User: A tryptophan on a helix near the C-terminus marks this site on SsrA-binding protein from a Magnetococcales bacterium.

Target: MAKKKKKPENSITENRKARFNYEIIDTYEAGIMLIGSEVKALREGKGNLDDCYGVFKDDELYLMNSYIGEYSHASVLPHEDRRTRKLLLHKRELAELKMAREREGLTLIPLRLYWKSGKVKVALGVCKGKKKHDKRDTQKDRDWQRSRHRILKQGV

Starting minibinder: SEEERIRRHFREIYDIIKEKIGKLSDAQLKNLFRRLMRAFVKDNDLDGITEESIENILRAVMQARAFGPETLDFEGLYFVFKMQ

This is the structural model for those sequences.
């Protein structure tokens, strides 16, 4: 199924910073399992994806570290703001994403949350870190190796 | 390159944490991670990485530990670091 282009007015939040360091190779539309208070909080614009990423557990896909703030009219039991949240995708899409995630250098990054037919959707990116050309500093290698060894020898 | 050095050093932290994530108490793991990260930040001159940044990355480690330690992967944790 072709990926659907999202209008800006349906947008809840997006990770703007990811594109500075990561190249988007492919994008999938996913559902997300939310609690009622989370849906209400997102209507208030209280979502954040800045350091959120996807992981697999038992062949299901989850968002780690996705932030949804407290709903302003929440009664007694507010939701956990960075609760782990299950993503909903077709079985075929999950298989494709699992294979992509197993490749070195790729990570699954939620790029945007948006409304579609009254439901919250995630634009999930298959992303790769960008390469940069930098000067080498072998003294910093030595300093770090020394620090690391000291910390490990001292124990916890 | 500098980017490659930083990534290599961060992978070493990841490898240490991944190996110990099932063996240490919460307090021990947090303390070890903080010490490694502070040295990493200092030794690589990462001026933009604050104590708050370290706590944010640690939160990702602790969330993975609670959800399923096997879900902690290098690329995900490195992404969290890069977003700081």
């Amino acid at each position: 199924m072709a990926k659907k282009k999202k209008k800006p007015e349906n947008s809840i939040t997006e990770n703007r910073k990811a594109r500075f360091n990561y190249e988007i190779i492919d994008t999938y539309e996913a559902g997300i399992m939310l609690i009622g208070s989370e849906v209400k909080a997102l209507r208030e614009g209280k979502g954040n994806l800045d350091d959120c990423y996807g992981v697999f557990k038992d062949d299901e896909l989850y968002l780690m570290n996705s932030y949804i703030g407290e709903y302003s009219h929440a009664s007694v039991l507010p939701h956990e703001d960075r609760r782990t949240r299950k993503l909903l995708l077709h079985k075929r899409e999950l298989a494709e994403l699992k294979m992509a995630r197993e490749r070195e250098g790729l990570t699954l990054i939620p790029l945007r949350l948006y409304w579609k037919s009254g439901k919250v959707k995630v634009a999930l990116g298959v992303c790769k870190g960008k390469k940069k050309h930098d000067k080498r500093d072998t003294q910093k290698d030595r300093d770090w190796q020394r620090s690391r060894h000291r910390i490990l020898k001292q124990g916890v | 390159s500098e980017e490659e050095r930083i990534r290599r050093h961060f992978r070493e932290i990841y490898d240490i944490i991944k190996e110990k994530i099932g063996k240490l108490s919460d307090a021990q793991l947090k303390n070890l991670f903080r010490r490694l990260m502070r040295a990493f930040v200092k030794d690589n001159d990462l001026d933009g990485i604050t104590e708050e940044s370290i706590e944010n990355i640690l939160r990702a480690v602790m969330q993975a530990r609670a959800f399923g330690p096997e879900t902690l992967d290098f690329e995900g944790l490195y992404f969290v670091f890069k977003m700081q």

How do they meet?

Reply: Binder helices 1 and 2 flank that tryptophan, target Trp144, while helices 3 and 4 lie against the target's strands. All structures and outcomes here are computed, with nothing measured in a lab. Each design is compared with the parent, the best so far.

User: Binder Thr71, in a loop, touches target Val55 and Lys57. Would Thr71Glu be predicted to bind less well than the parent?

Reply: No, about as well, so the parent stays. Glu71 still touches Lys57, without forming a salt bridge, and binder Phe67 takes over the Val55 contact, which may compensate.

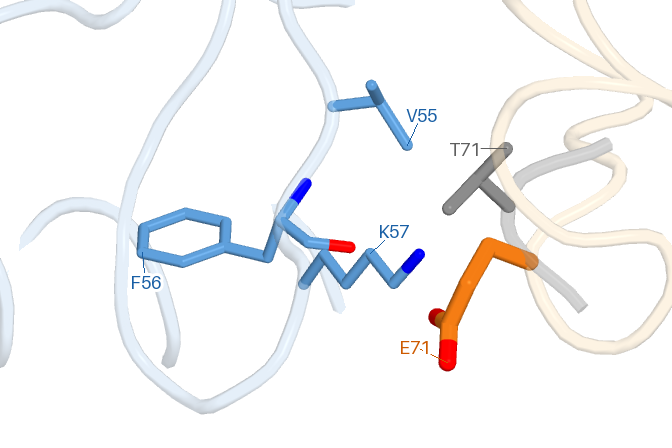
Thr71Glu is shown with the old side chain gray, the new one orange, and target Val55, Phe56 and Lys57 blue. Dashes in these pictures mark polar contacts in a single prediction; a bond that most other predictions lack is treated as absent in the text.

User: Binder Arg35 in helix 2 touches target Ile151 and hydrogen-bonds to the Gly155 backbone. Binder Gly76 in helix 4 grazes target Tyr53 and Thr107. Up, down or flat: where does predicted binding go with Arg35Ile plus Gly76Asp?

Reply: Up, and both carry forward. Ile35 keeps only the Ile151 contact, while Asp76 rests against Tyr53 and forms a salt bridge with target Arg101. That charge pair plausibly helps, though neither mutation is tested alone.

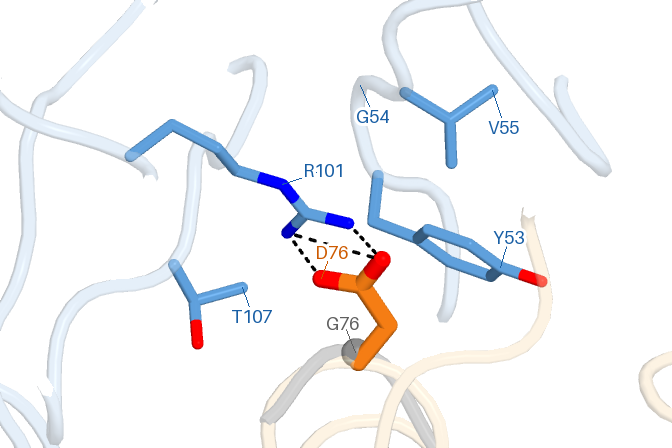
Gly76Asp is shown with target Tyr53, Val55, Arg101 and Thr107.

User: Binder Leu24, in a loop, contacts target Val156. Would Leu24Tyr help or hurt the modelled interaction?

Reply: Neither, really, and the parent stays. Tyr24 makes no lasting target contact, suggesting that the leucine's contact contributes little.

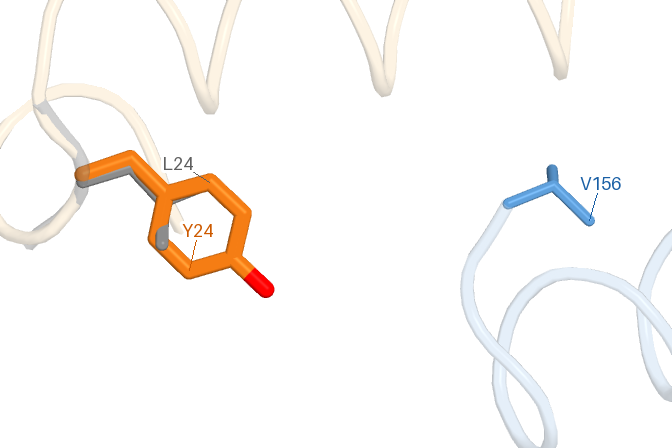
Leu24Tyr is shown with target Val156.

User: Binder Glu12 in helix 1 hydrogen-bonds to target Trp144 and Gln145 and forms a salt bridge with Arg148. Is Glu12Asp expected to bind less or more avidly than the parent?

Reply: About equally, so Glu12 stays. The shorter aspartate loses Gln145 but keeps the Trp144 hydrogen bond and the Arg148 bridge, apparently enough here.

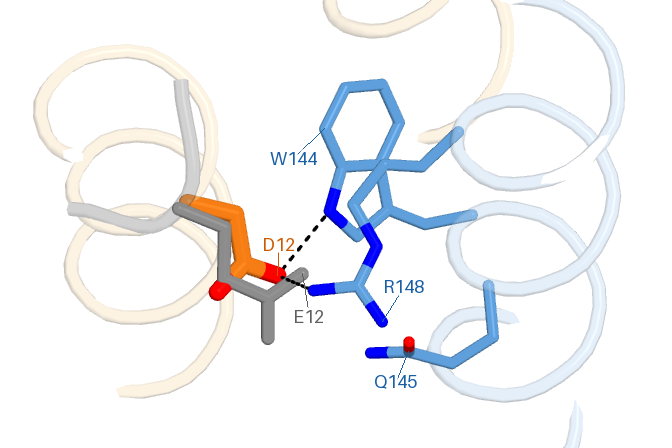
Glu12Asp is shown with target Trp144, Gln145 and Arg148.

User: In binder helix 2, Leu36 touches target Ile151 and Ala39 touches target Trp144. Does Leu36Ala with Ala39Glu tend to improve or spoil predicted binding?

Reply: It tends to improve it, and this design becomes the parent. Ala36 still meets Ile151. Glu39 also touches Ile151, hydrogen-bonds to target Ser147 and forms a salt bridge with target Arg150. An acid seems to suit these polar neighbours, and the smaller Ala36 may give it room, but their contributions cannot be separated.

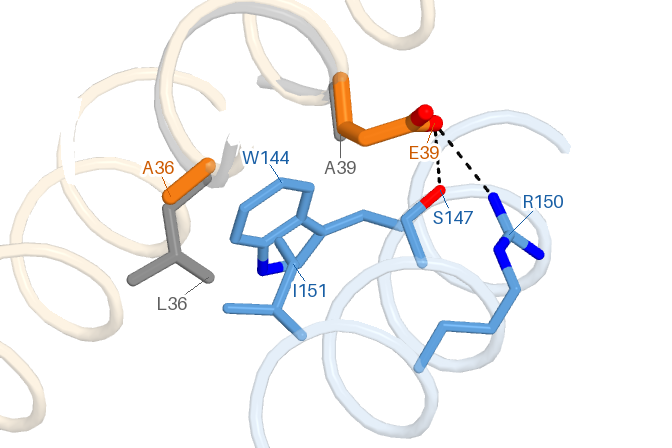
Leu36Ala and Ala39Glu are shown with target Trp144, Ser147, Arg150 and Ile151.

User: Binder Met83 in helix 4 nestles among target Lys17, Ala18, Tyr22, Asp50 and Asp51, with a backbone hydrogen bond to Lys17. Binder Glu12 still holds target Trp144, Gln145 and Arg148. Would Met83Ala with Glu12Asp be predicted to bind less well?

Reply: Yes, less well, so neither is kept. Asp12 again loses Gln145, and Ala83 reaches only Asp51. Since Glu12Asp alone makes little difference in the earlier parent, the likely cost is removing methionine's long side chain.

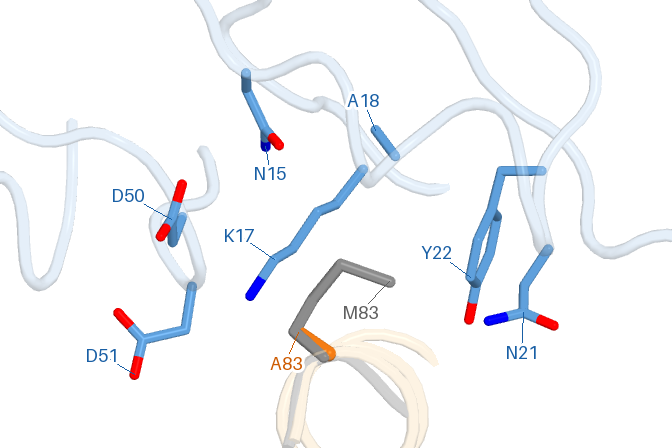
Met83Ala is shown with target Lys17, Ala18, Tyr22, Asp50 and Asp51.

User: Binder Phe67 in helix 3 sits against target Val55, Lys57, Tyr62, Met64 and Thr84, its backbone hydrogen-bonded to Lys57. Does Phe67Tyr send computed binding up, down or leave it flat?

Reply: Down, sharply, and Phe67 stays. Tyr67 keeps the backbone bond but loses Val55 and Met64, while binder Glu70 gains a salt bridge to Lys57. The added hydroxyl probably fits poorly in this largely nonpolar patch, shifting the ring.

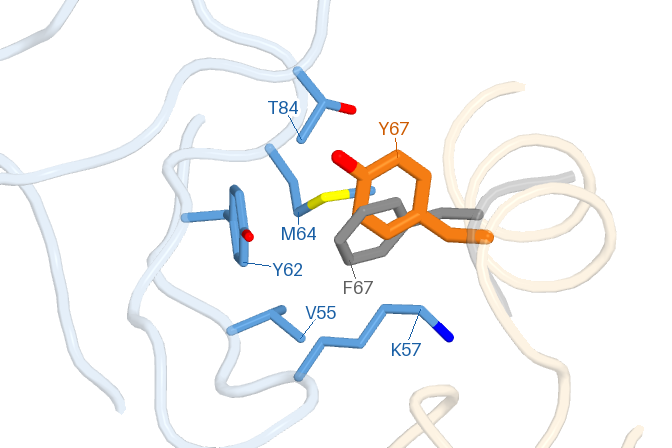
Phe67Tyr is shown with target Val55, Lys57, Tyr62, Met64 and Thr84.

User: Binder Arg59 in helix 3 hydrogen-bonds to target Asn65 and lies against the similarly charged Arg82. Would Arg59Glu, with Phe67Ile in that same nonpolar patch, help or hurt the predicted interaction?

Reply: Hurt, by a lot, so the parent stands. Glu59 finds no stable partner, although its charge now complements Arg82. Ile67 loses target Val55 and Thr84, perhaps because a branched side chain cannot span the patch as the ring does. Either mutation could contribute.

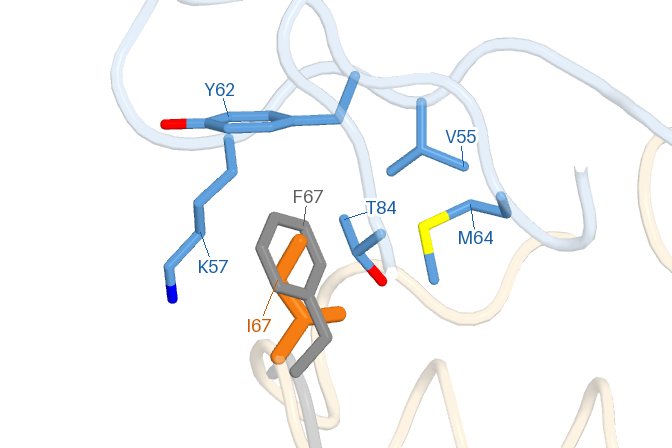
Phe67Ile is shown with target Val55, Lys57, Tyr62, Met64 and Thr84.

User: Binder Glu39 engages target Ser147, Arg150 and Ile151, and Phe67 still fills its patch. Is Glu39Trp with Phe67Leu modelled to bind less or more avidly?

Reply: Less avidly, and both are dropped. Trp39 touches the same residues without the hydrogen bond or salt bridge. Leu67 retains only target Lys57 and Met64. Lost polar pairing and a less complete fit may both matter.

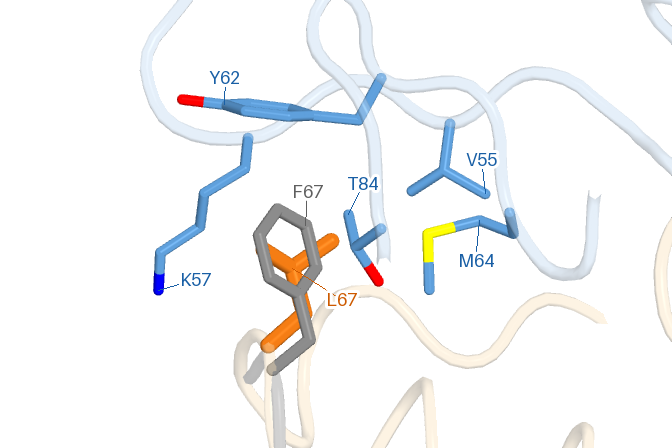
Phe67Leu is shown with target Val55, Lys57, Tyr62, Met64 and Thr84.

User: In binder helix 4, Asp76 meets target Tyr53 and Arg101, and Phe79 lies among target Tyr22, Asp51, Tyr53, Thr107 and Ile109. Does Asp76Leu with Phe79Leu improve or spoil expected binding?

Reply: It spoils it severely, and the parent stays. The binder cannot be placed reliably, so there are no contacts to interpret. Removing a charge partner and an aromatic ring together is a plausible cause, with the share of each unknown.

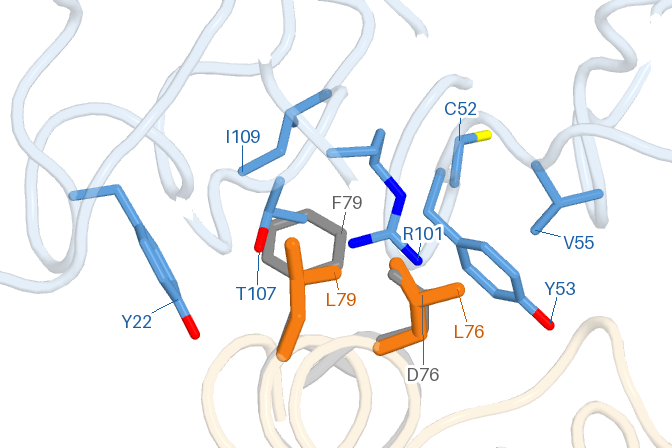
Asp76Leu and Phe79Leu are shown with target Tyr22, Tyr53, Arg101, Thr107 and Ile109.

User: Returning to binder Phe67, against target Val55, Met64 and their neighbours, would Phe67Asp alone be predicted to bind less well?

Reply: Yes, far less well, and it is discarded. No dependable arrangement of the complex emerges. A short, charged side chain would probably leave the patch unfilled and be costly to remove from water.

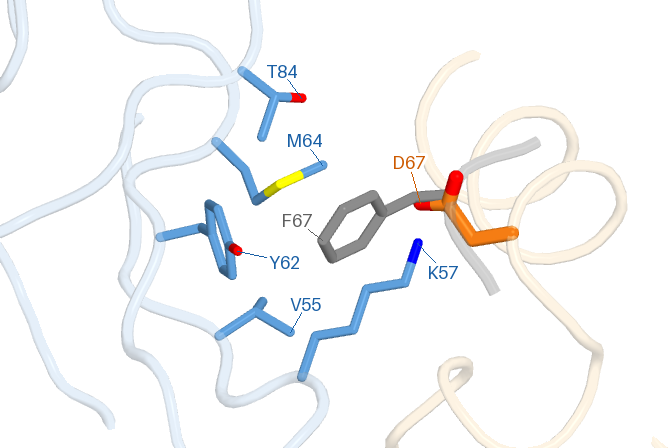
Phe67Asp is shown with target Val55, Lys57, Tyr62, Met64 and Thr84.

User: Binder Glu70, in a loop, brushes target Lys57, while Phe79 occupies the site around target Tyr22 and Tyr53. Up, down or flat for predicted binding with Glu70Leu plus Phe79Trp?

Reply: Far down, so neither carries forward. Leu70 has no persistent contact. Trp79 gains target Asn15, Ala18 and a hydrogen bond to the Cys52 backbone, but loses Asp51 and Thr107, and binder Met83 loses Ala18. The larger ring may crowd the site, though Glu70Leu could share the blame.

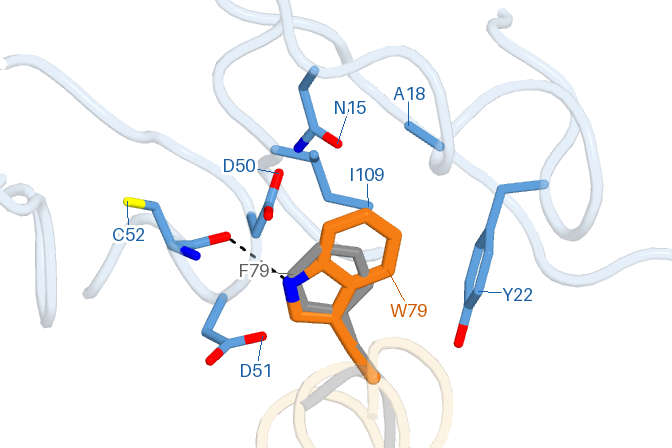
Phe79Trp is shown with target Asn15, Ala18, Tyr22, Asp51, Cys52 and Ile109.

User: Binder Asn44 in helix 2 only just reaches target Lys140. Would Asn44Glu help or hurt the computed interaction?

Reply: Neither, really, so Asn44 stays. Binder Asp43 gains a backbone hydrogen bond to Lys140, but Glu44 merely skims that lysine, probably too loosely for the opposite charges to matter.

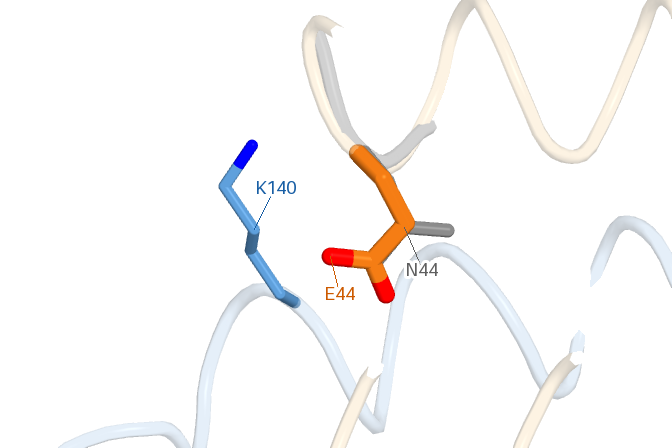
Asn44Glu is shown with target Lys140.

User: Binder Met83 still contacts target Lys17, Ala18, Tyr22, Asp50 and Asp51. Is Met83Lys expected to bind less or more avidly?

Reply: Much less avidly, and Met83 stays. Lys83 forms a salt bridge with Asp50 and a hydrogen bond to target Asn15, but gives up methionine's close packing and the backbone bond to Lys17. As the alanine design also suggests, filling this site seems important, and a charge pair does not make up for it.

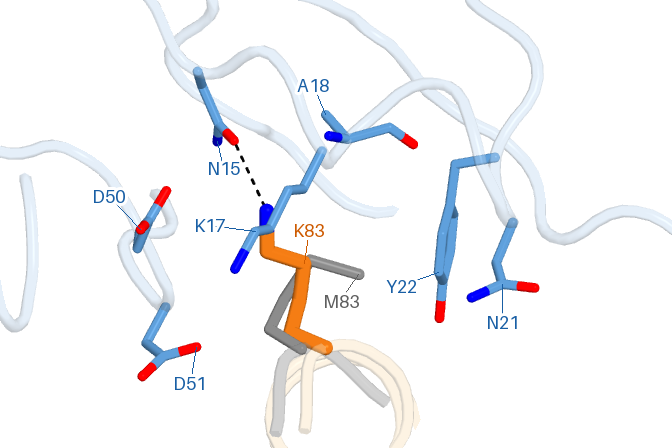
Met83Lys is shown with target Asn15, Lys17, Ala18, Tyr22, Asp50 and Asp51.

User: Binder Glu3 in helix 1 has only glancing contact with target Lys130, Lys132 and Asp134. Does Glu3Gln tend to improve or spoil modelled binding?

Reply: It seems to do neither, and the parent stays. Gln3 hydrogen-bonds to the Lys130 backbone, but at the interface's edge that may simply replace a bond to water.

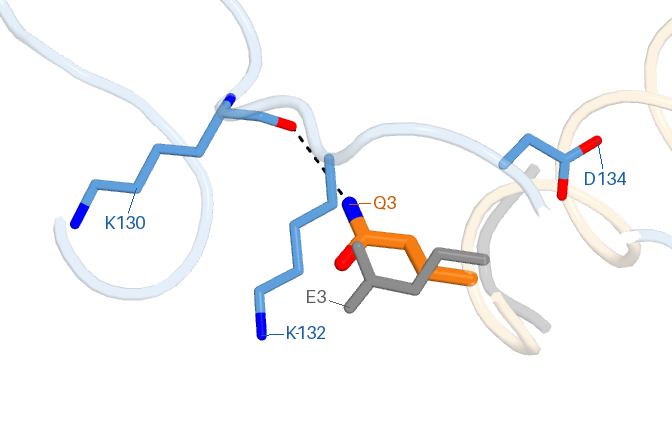
Glu3Gln is shown with target Lys130, Lys132 and Asp134.

User: Binder Lys20 in helix 1 lightly touches target Gly155 and Val156. Would Lys20Phe be predicted to bind less well than the parent?

Reply: No, it is predicted to bind better, and it is kept. Phe20 settles against Val156, likely offering the valine a better nonpolar partner than a flexible, charged lysine does.

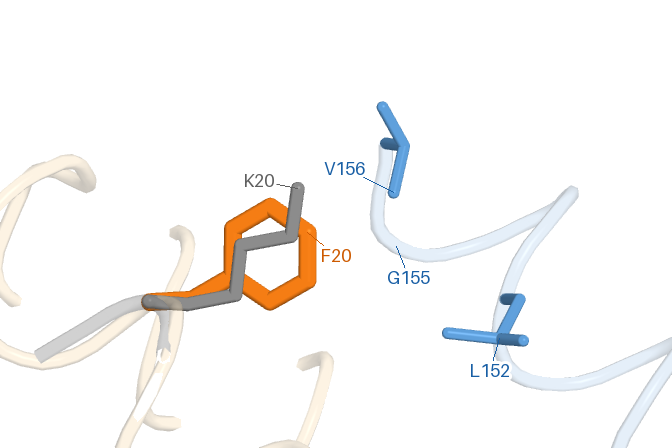
Lys20Phe is shown with target Leu152, Gly155 and Val156.

User: Which design is best overall?

Reply: The one carrying Lys20Phe, Arg35Ile, Leu36Ala, Ala39Glu and Gly76Asp. It is predicted to bind far better than the starting design, with a confidently modelled interface.

Final sequence: SEEERIRRHFREIYDIIKEFIGKLSDAQLKNLFRIAMREFVKDNDLDGITEESIENILRAVMQARAFGPETLDFEDLYFVFKMQ

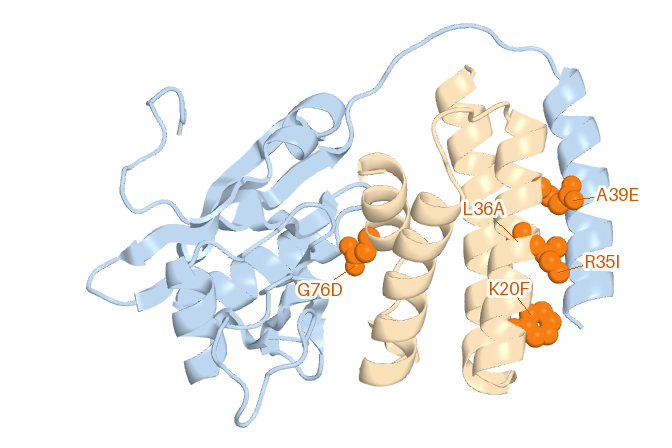
The whole final complex is shown with the target pale blue, the binder pale orange and the side chains that differ from the start as orange spheres.

User: What does this target want from a binder?

Reply: Around the target's strands, the predictions favor closely fitted nonpolar side chains: binder Phe67 against target Val55 and Met64, binder Phe79 against target Tyr22 and Tyr53, and binder Met83 beside target Ala18. The case for Phe79 rests on paired mutations.

Along the target's C-terminal helix, binder His9, Ile13, Phe40 and Asp43 surround target Trp144, though none is varied, and either acid serves at binder position 12. The predictions favor phenylalanine at binder position 20, against target Val156. They also favor designs with acids at binder positions 39 and 76, facing target Arg150 and Arg101, which arrive together with binder Ala36 and Ile35 respectively. The mutations tried at binder positions 3, 24, 44 and 71 matter little.

The predictions argue against adding a hydroxyl or charge to binder Phe67 or putting lysine at 83 and, less directly, against shrinking either residue or resizing Phe79. They favor adding charge pairs only where those nonpolar fits stay intact.